# Side-chain replacements in a minibinder against a HicB family antitoxin

The target is a bacterial HicB family antitoxin from a type II toxin-antitoxin system, possibly a single domain of the protein.

Target sequence: MGDQERYDISEVSLKPSLLTVIIFPDSGRYVAKCPELDLATEMDTPHEAVEAIVQMLKEYAEDYHSREEMFARSPNRAHHKPYIDVLLECKTDWDIQELLEIKYGHLHLQPVSTGVA

Starting 67-residue binder: LKRYEAVLLIYDPEEKKIYFIKLSGDGKNGSPEELEGLTIKEAEKFIEKYSSHMREALRRQLKEIKQ

Predicted starting complex, target first:
């Protein structure tokens, strides 16, 4: 019964995520991508890349909703609708960020025991 | 946050055309740029200007479109 949640130090380590954001350095810029929604962007710093992908998720969901017929016809985008419905329920950037698992993708950070990440 | 560029592909299988939607956010709804559509070859050339990781992400979208 979480009546004293202020003493829980493991709150952030076990939350499930809906979406993945991967940040890669590339040629002096940083690529951010969300594979579940096939979204990608580039920015000058990692911080900007994270902020951009959050805004891009908002804008994508709104655009999808505003012309859903176009997206529903597309074989590479139609299956995104369940994610869009969840994103549209978000009221703040914090709500969106809680859906994300952010990974910094360097080739040297790939797991050695499971093969491919 | 300002002046990010985001590009995503939408395929129309009946017209066999790829549309690029650009999102440019700073708190307002992006006005996705609607193009007449590009062939697959035109789209492949267009994405070559991005970084190698972003290029591979866009190529996966094209590969999924083919199948």
């Amino acid at each position: 019964m979480g009546d004293q949640e202020r003493y829980d130090i493991s709150e952030v380590s076990l939350k499930p995520s809906l979406l993945t954001v991967i940040i890669f350095p590339d040629s002096g810029r940083y690529v951010a991508k969300c594979p579940e929604l096939d979204l990608a962007t580039e920015m000058d710093t990692p911080h900007e890349a994270v902020e951009a992908i959050v805004q891009m998720l908002k804008e994508y969901a709104e655009d999808y909703h505003s012309r859903e017929e176009m997206f529903a016809r597309s074989p590479n985008r139609a299956h995104h609708k369940p994610y869009i419905d969840v994103l549209l329920e978000c009221k703040t950037d914090w709500d969106i960020q809680e859906l994300l698992e952010i990974k910094y993708g360097h080739l040297h950070l790939q797991p050695v025991s499971t093969g491919v990440a | 946050l300002k002046r990010y560029e985001a590009v995503l592909l939408i395929y129309d299988p009946e017209e066999k055309k790829i549309y690029f939607i650009k999102l440019s956010g700073d708190g307002k709804n992006g006005s996705p740029e609607e193009l007449e559509g590009l062939t697959i070859k035109e789209a492949e050339k267009f994405i070559e200007k991005y970084s190698s990781h972003m290029r591979e992400a866009l190529r996966r979208q094209l590969k999924e479109i083919k199948q």

The site spans the target's strand residues Phe24 to Asp26 and Asp38 to Met43, a helical face carrying Met56, Glu59 and Tyr60, and the stretch from Met70 to Arg77. All structures and outcomes here are model predictions, untested by experiment. Each candidate is made from and compared with the baseline, the best design so far.

## p.Ala6Gly

Binder Ala6, in the first strand, rests against target Met56. The predicted effect of glycine is positive, and the replacement is kept. Gly6 only grazes target Ala40 and Met56. Removing the methyl group may let the strand settle more comfortably, though the contacts alone do not explain the gain.

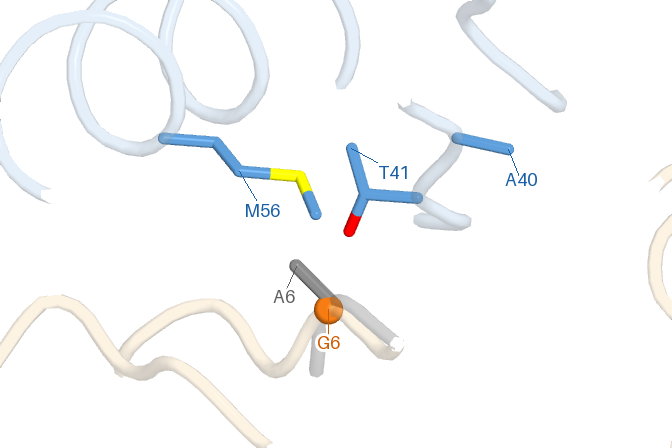
The p.Ala6Gly replacement near target Ala40, Thr41 and Met56, with the old residue gray, the new one orange and target residues blue. Only one of the repeated predictions is pictured each time, with dashes for its possible hydrogen bonds; only those that persist from model to model count as bonds in the text.

## p.Leu23Phe

In the second strand, binder Leu23 lies against target Met56 and Tyr60. Phenylalanine is computed to be favorable and joins the baseline. It keeps those partners and reaches target Glu59, probably because a broad ring covers this helical face better. Elsewhere, binder Ser52 gains a backbone hydrogen bond with target Asp26, and binder Met54 meets target Val31.

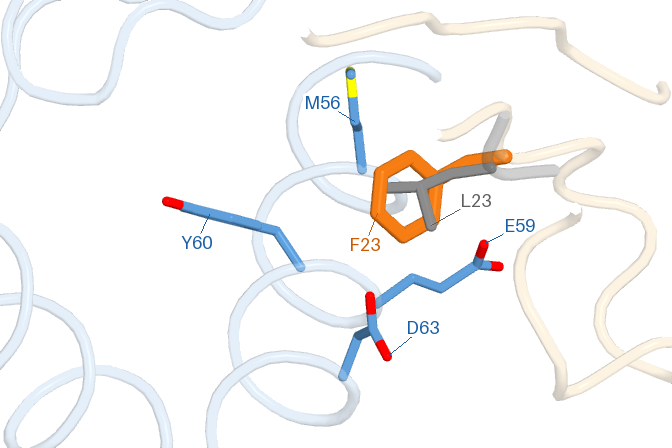
The p.Leu23Phe replacement with target Met56, Glu59, Tyr60 and Asp63.

## p.Ile10Ser

Binder Ile10, in the first strand, contacts target Met70, Phe71, Ser74 and Arg77. Serine leaves the prediction about level, so the baseline stands. Ser10 hydrogen-bonds to Ser74 and still touches Arg77, which may offset the lost hydrophobic contacts and the loss of binder Ser52's bond to target Asp26.

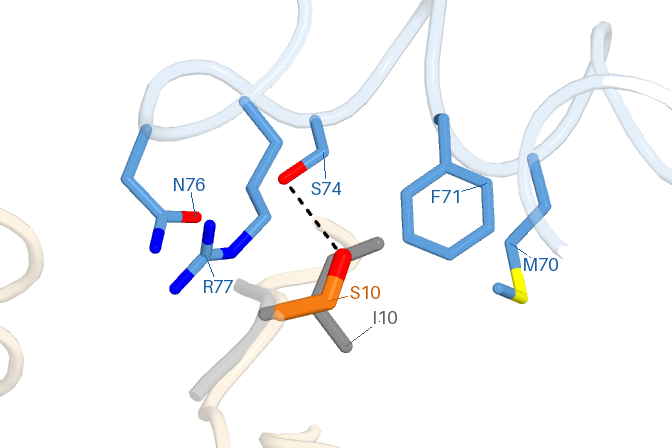
The p.Ile10Ser replacement with target Met70, Phe71, Ser74, Asn76 and Arg77.

## p.Pro32Ile

Binder Pro32 sits in the third strand against target Asp63. Isoleucine is computed to be neutral and is not adopted. It touches the same aspartate, suggesting that either nonpolar side chain serves.

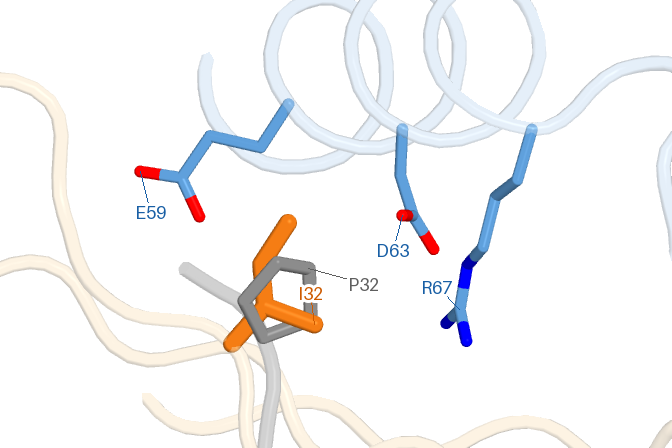
The p.Pro32Ile replacement with target Glu59, Asp63 and Arg67.

## p.Glu64Ser

On the second helix, binder Glu64 lies near target Asp38, another negative charge. Serine makes no appreciable difference to the prediction, and the glutamate stays. Ser64 removes the charge pairing and just brushes target Asn76, so any repulsion here appears to cost little.

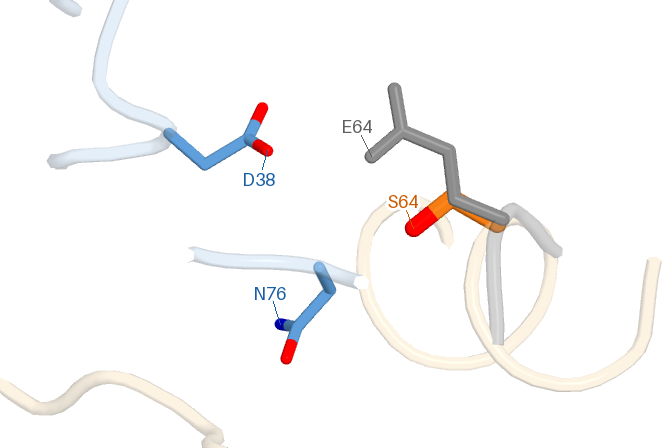
The p.Glu64Ser replacement with target Asp38 and Asn76.

## p.Ile65His

Binder Ile65, near the end of that helix, leans on target Asn76. With histidine the candidate is less likely to bind, by the model, and is dropped. His65 hardly reaches Asn76, binder Leu9 and Tyr11 lose their backbone hydrogen bonds to it, and binder Ser51 loses its bond to target Asp26. The polar ring may support the target loop poorly.

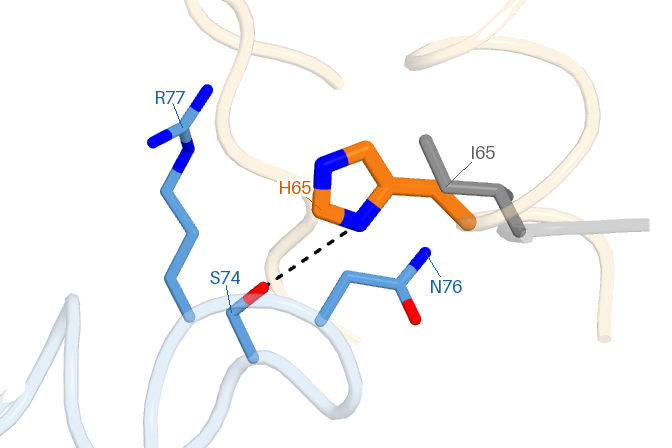
The p.Ile65His replacement with target Ser74, Asn76 and Arg77.

## p.Pro32Ile and p.His53Glu

Binder Pro32 touches target Asp63. Binder His53, on the second helix, contacts target Phe24, Asp26, Val31 and Lys33, with a hydrogen bond to Lys33 and a backbone bond to Asp26. The pair is computed to be favorable, and both replacements are carried forward.

Ile32 still touches Asp63. Glu53 retains the histidine's partners, adding a salt bridge and backbone hydrogen bond with Lys33 and a hydrogen bond to target His106. Binder Glu64 also meets target Asn76. Since p.Pro32Ile alone is neutral on the same baseline, the new charge pairing is the likelier cause, although a joint effect remains possible.

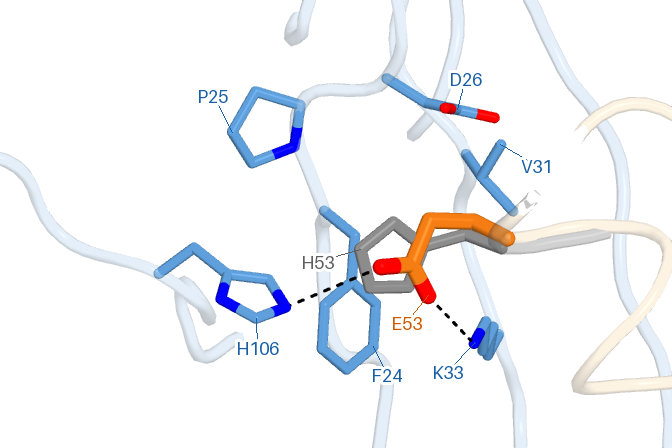
The p.His53Glu replacement with target Phe24, Pro25, Asp26, Val31, Lys33 and His106.

## p.Leu8Gln

Binder Leu8, in the first strand, nestles among target Leu39, Tyr60 and Arg77. The predicted effect of glutamine is strongly negative, and leucine stays. Gln8 keeps these neighbors and hydrogen-bonds to Arg77, but binder Ile21 loses target Phe71 and binder Ser52 loses its bond to target Asp26. The new bond probably cannot repay placing an amide in a largely hydrophobic pocket.

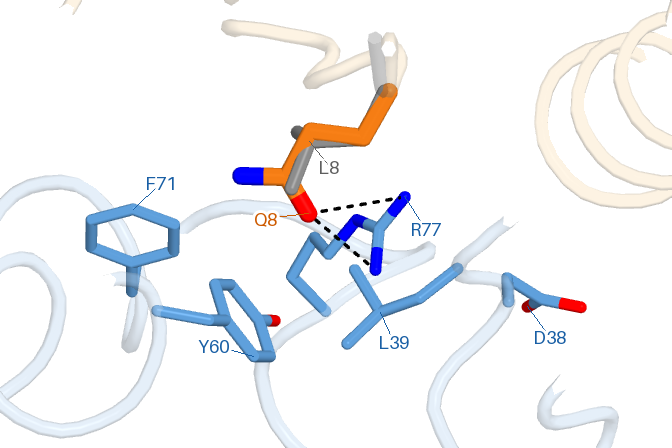
The p.Leu8Gln replacement with target Asp38, Leu39, Tyr60, Phe71 and Arg77.

## p.Ile65Val

Binder Ile65, against target Asn76, becomes valine. The computed outcome is essentially unchanged, and the baseline holds. Val65 preserves the contact, while binder Val7 gains a backbone hydrogen bond with target Ala40. Taken with the histidine result, this suggests that a branched aliphatic side chain suits the position.

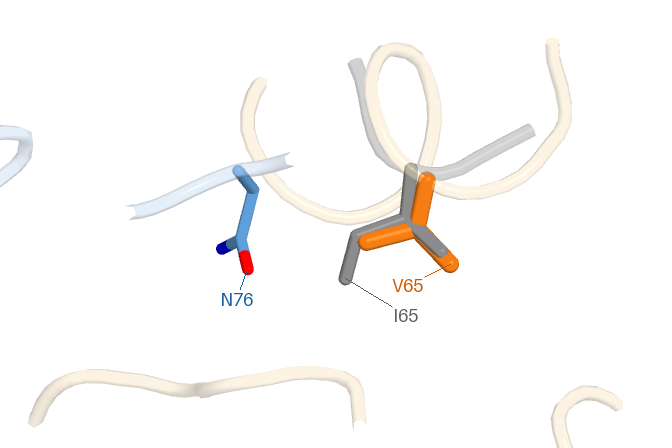
The p.Ile65Val replacement with target Asn76.

## p.Tyr4Ile

Binder Tyr4, in the first strand, spreads across target Met43, Ala52, Gln55, Met56 and Glu59, and hydrogen-bonds to Glu59. Isoleucine is computed to be highly unfavorable and is set aside. Ile4 reaches only Ala52, so the ring's coverage and its hydrogen bond seem important. A new salt bridge from binder Glu14 to target Arg73 and a backbone bond from binder Val7 to target Ala40 do not compensate.

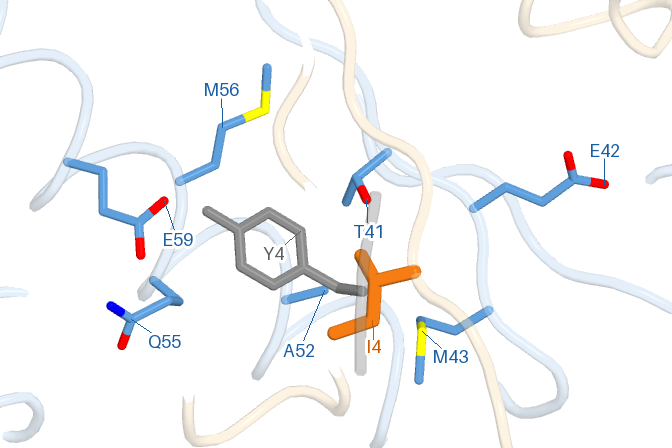
The p.Tyr4Ile replacement with target Thr41, Glu42, Met43, Ala52, Gln55, Met56 and Glu59.

## p.Ser31Asn

Binder Ser31, in the third strand, has no consistent target partner. With asparagine the candidate is about as likely to bind, by the model, and serine remains. Asn31 merely skims target Glu59, as fits a peripheral position.

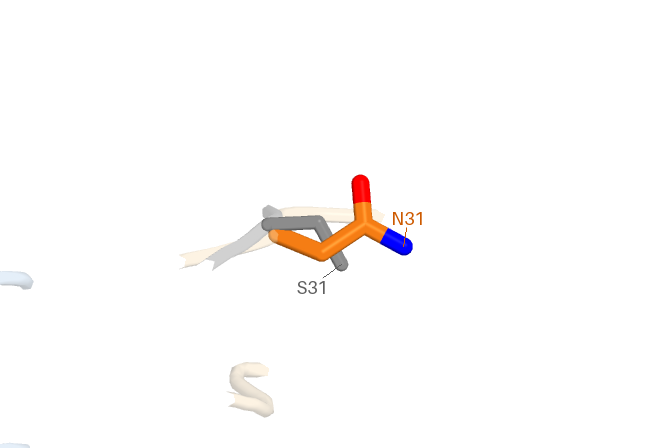
The p.Ser31Asn replacement, with no target residue near enough to draw.

## p.Leu8Phe

Binder Leu8, among target Leu39, Tyr60 and Arg77, becomes phenylalanine. The predicted effect is negative, so the baseline is retained. Phe8 additionally reaches target Phe71, but binder Ile21 loses that partner, while binder Tyr19 meets target Met70. The ring may crowd the pocket, which appears to select for shape as well as hydrophobicity.

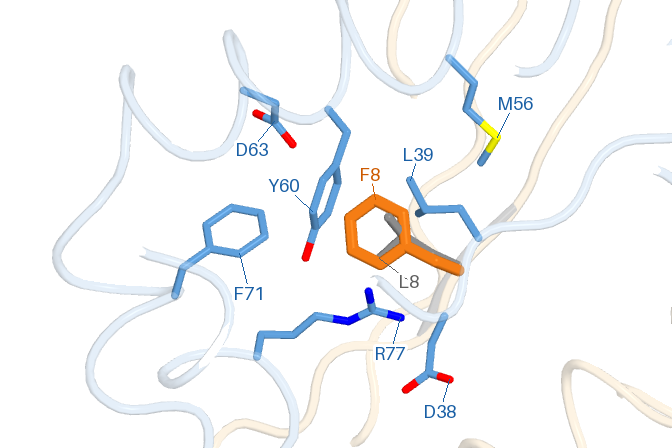
The p.Leu8Phe replacement with target Asp38, Leu39, Met56, Tyr60, Asp63, Phe71 and Arg77.

## p.Ile10Ser with Ile32 and Glu53 present

Binder Ile10 still contacts target Met70, Phe71, Ser74 and Arg77. Serine makes this candidate more likely to bind, by the model, and enters the baseline. Ser10 trades those contacts for a hydrogen bond to Ser74, much as before, but this time no contact is lost elsewhere. The surrounding sequence may decide whether the trade pays; the local contacts do not explain the difference.

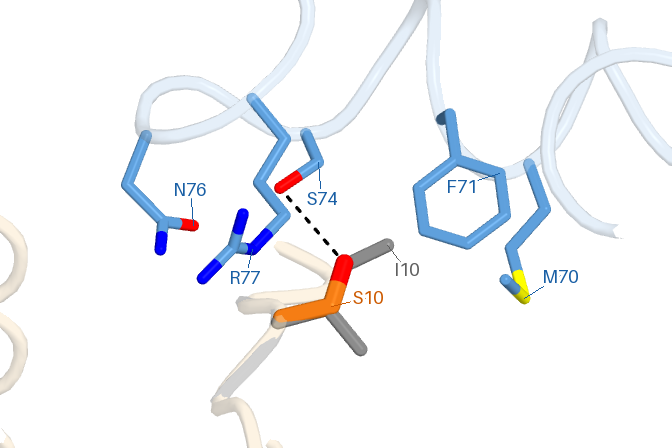
The p.Ile10Ser replacement with target Met70, Phe71, Ser74, Asn76 and Arg77.

## p.Met54Ile

From the second helix, binder Met54 lies across target Val31, Ala40, Thr41 and Glu42. Isoleucine is computed to be unfavorable and is not kept. Ile54 misses Glu42, suggesting that a shorter, branched side chain cannot span this strand surface.

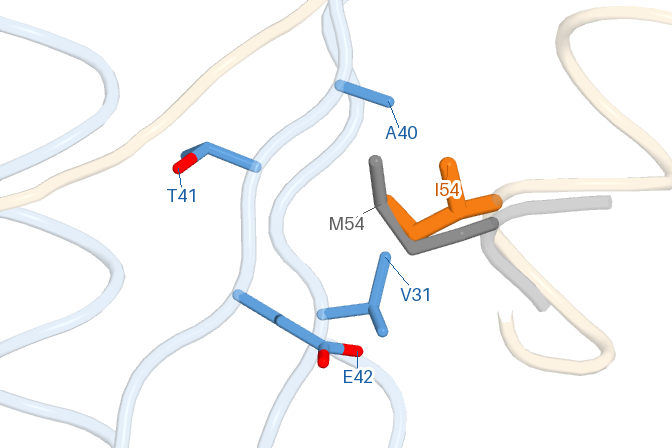
The p.Met54Ile replacement with target Val31, Ala40, Thr41 and Glu42.

## p.Met54Ala

Binder Met54, on that same surface, becomes alanine. The candidate is much less likely to bind, by the model, and methionine stays. Ala54 makes no lasting target contact. Binder Ser51 loses its bond to target Asp26, while binder Glu53 loses its backbone bond and close fit with target Lys33 and sits near the like-charged Asp26. Methionine seems to anchor its neighbors too.

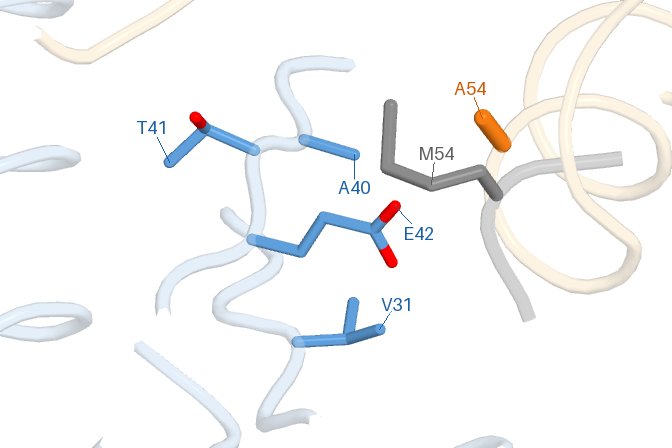
The p.Met54Ala replacement with target Val31, Ala40, Thr41 and Glu42.

## p.Tyr11Asn

Binder Tyr11, in the first strand, rests on target Pro75 and makes backbone hydrogen bonds with target Ser74 and Asn76. The predicted effect of asparagine is strongly negative, and it is discarded. The model cannot place this binder reliably, so new contacts cannot be read. Aromatic rings stack well on proline, and losing that support may unsettle the backbone pairing.

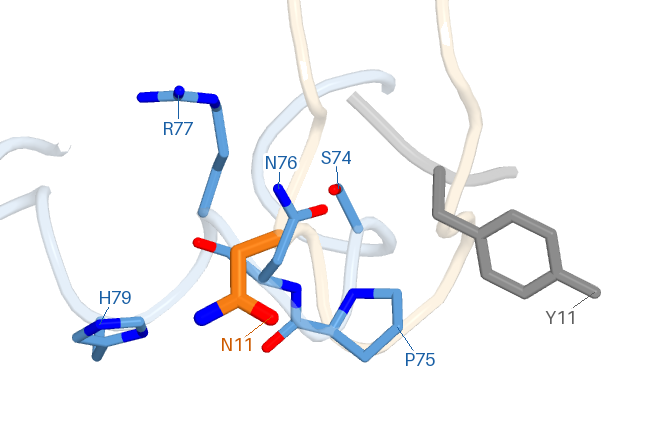
The p.Tyr11Asn variant overlaid on the baseline pose, with target Ser74, Pro75, Asn76, Arg77 and His79.

## p.Gly6Phe and p.Met54Tyr

Binder Gly6 lightly touches target Ala40, Thr41 and Met56, while binder Met54 covers target Val31, Ala40, Thr41 and Glu42. Together the replacements are computed to be very unfavorable, and neither is kept.

Phe6 presses against target Leu39, Thr41 and Met56. Tyr54 retains only Ala40, hydrogen-bonding to its backbone. Binder Tyr4, Phe23 and Glu53 lose their close fit with target Glu59, Met56 and Lys33, respectively. The added bulk may wedge the surfaces apart, but neither replacement can be blamed individually.

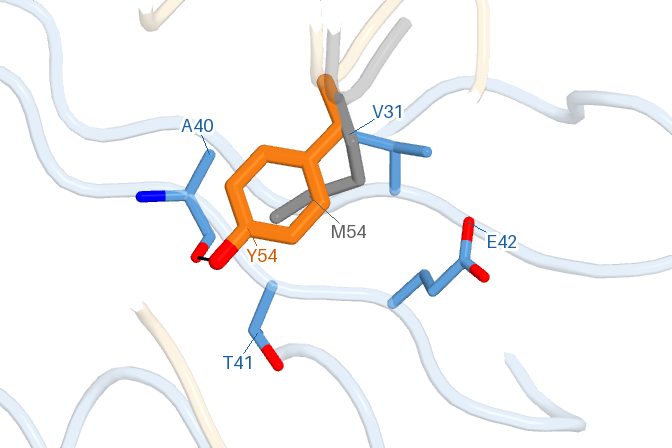
The p.Met54Tyr replacement with target Val31, Ala40, Thr41 and Glu42.

## The resulting design

The best design carries p.Ala6Gly, p.Ile10Ser, p.Leu23Phe, p.Pro32Ile and p.His53Glu. It is far more likely to bind than the starting design, by the model, and its interface is predicted with confidence.

Final sequence: LKRYEGVLLSYDPEEKKIYFIKFSGDGKNGSIEELEGLTIKEAEKFIEKYSSEMREALRRQLKEIKQ

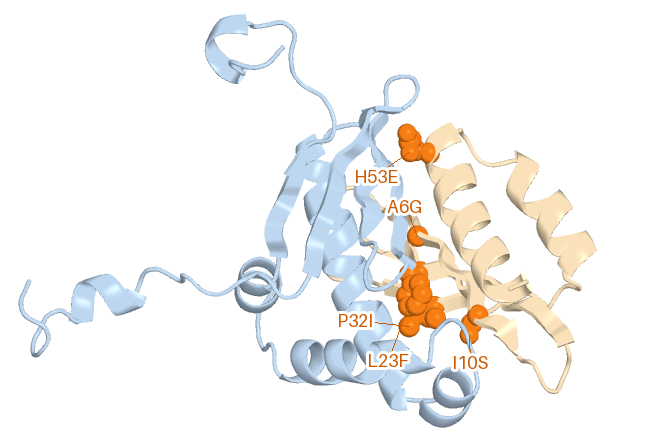
The final complex, with the target pale blue, the binder pale orange and the side chains that differ from the start as orange spheres.

## What this target wants from a binder

The predictions favor a first strand whose backbone bonds with target Thr41 and the loop around Asn76. Along it, they favor tyrosine at binder position 4 to reach target Glu59, glycine at 6, leucine at 8 against target Leu39 and Tyr60, and tyrosine at 11 over target Pro75. Serine at 10, bonded to target Ser74, helps in the later sequence context.

Elsewhere on the binder, they favor phenylalanine at 23 over target Met56 and Tyr60, long, flexible methionine at 54, isoleucine or valine at 65, and probably glutamate at 53 to pair with target Lys33. Positions 31, 32 and 64 tolerate the alternatives tried.

The predictions argue against giving up the rings at binder positions 4 and 11, placing a polar or bulkier residue at 8, shortening 54, using histidine at 65, or putting aromatic rings at 6 and 54 together.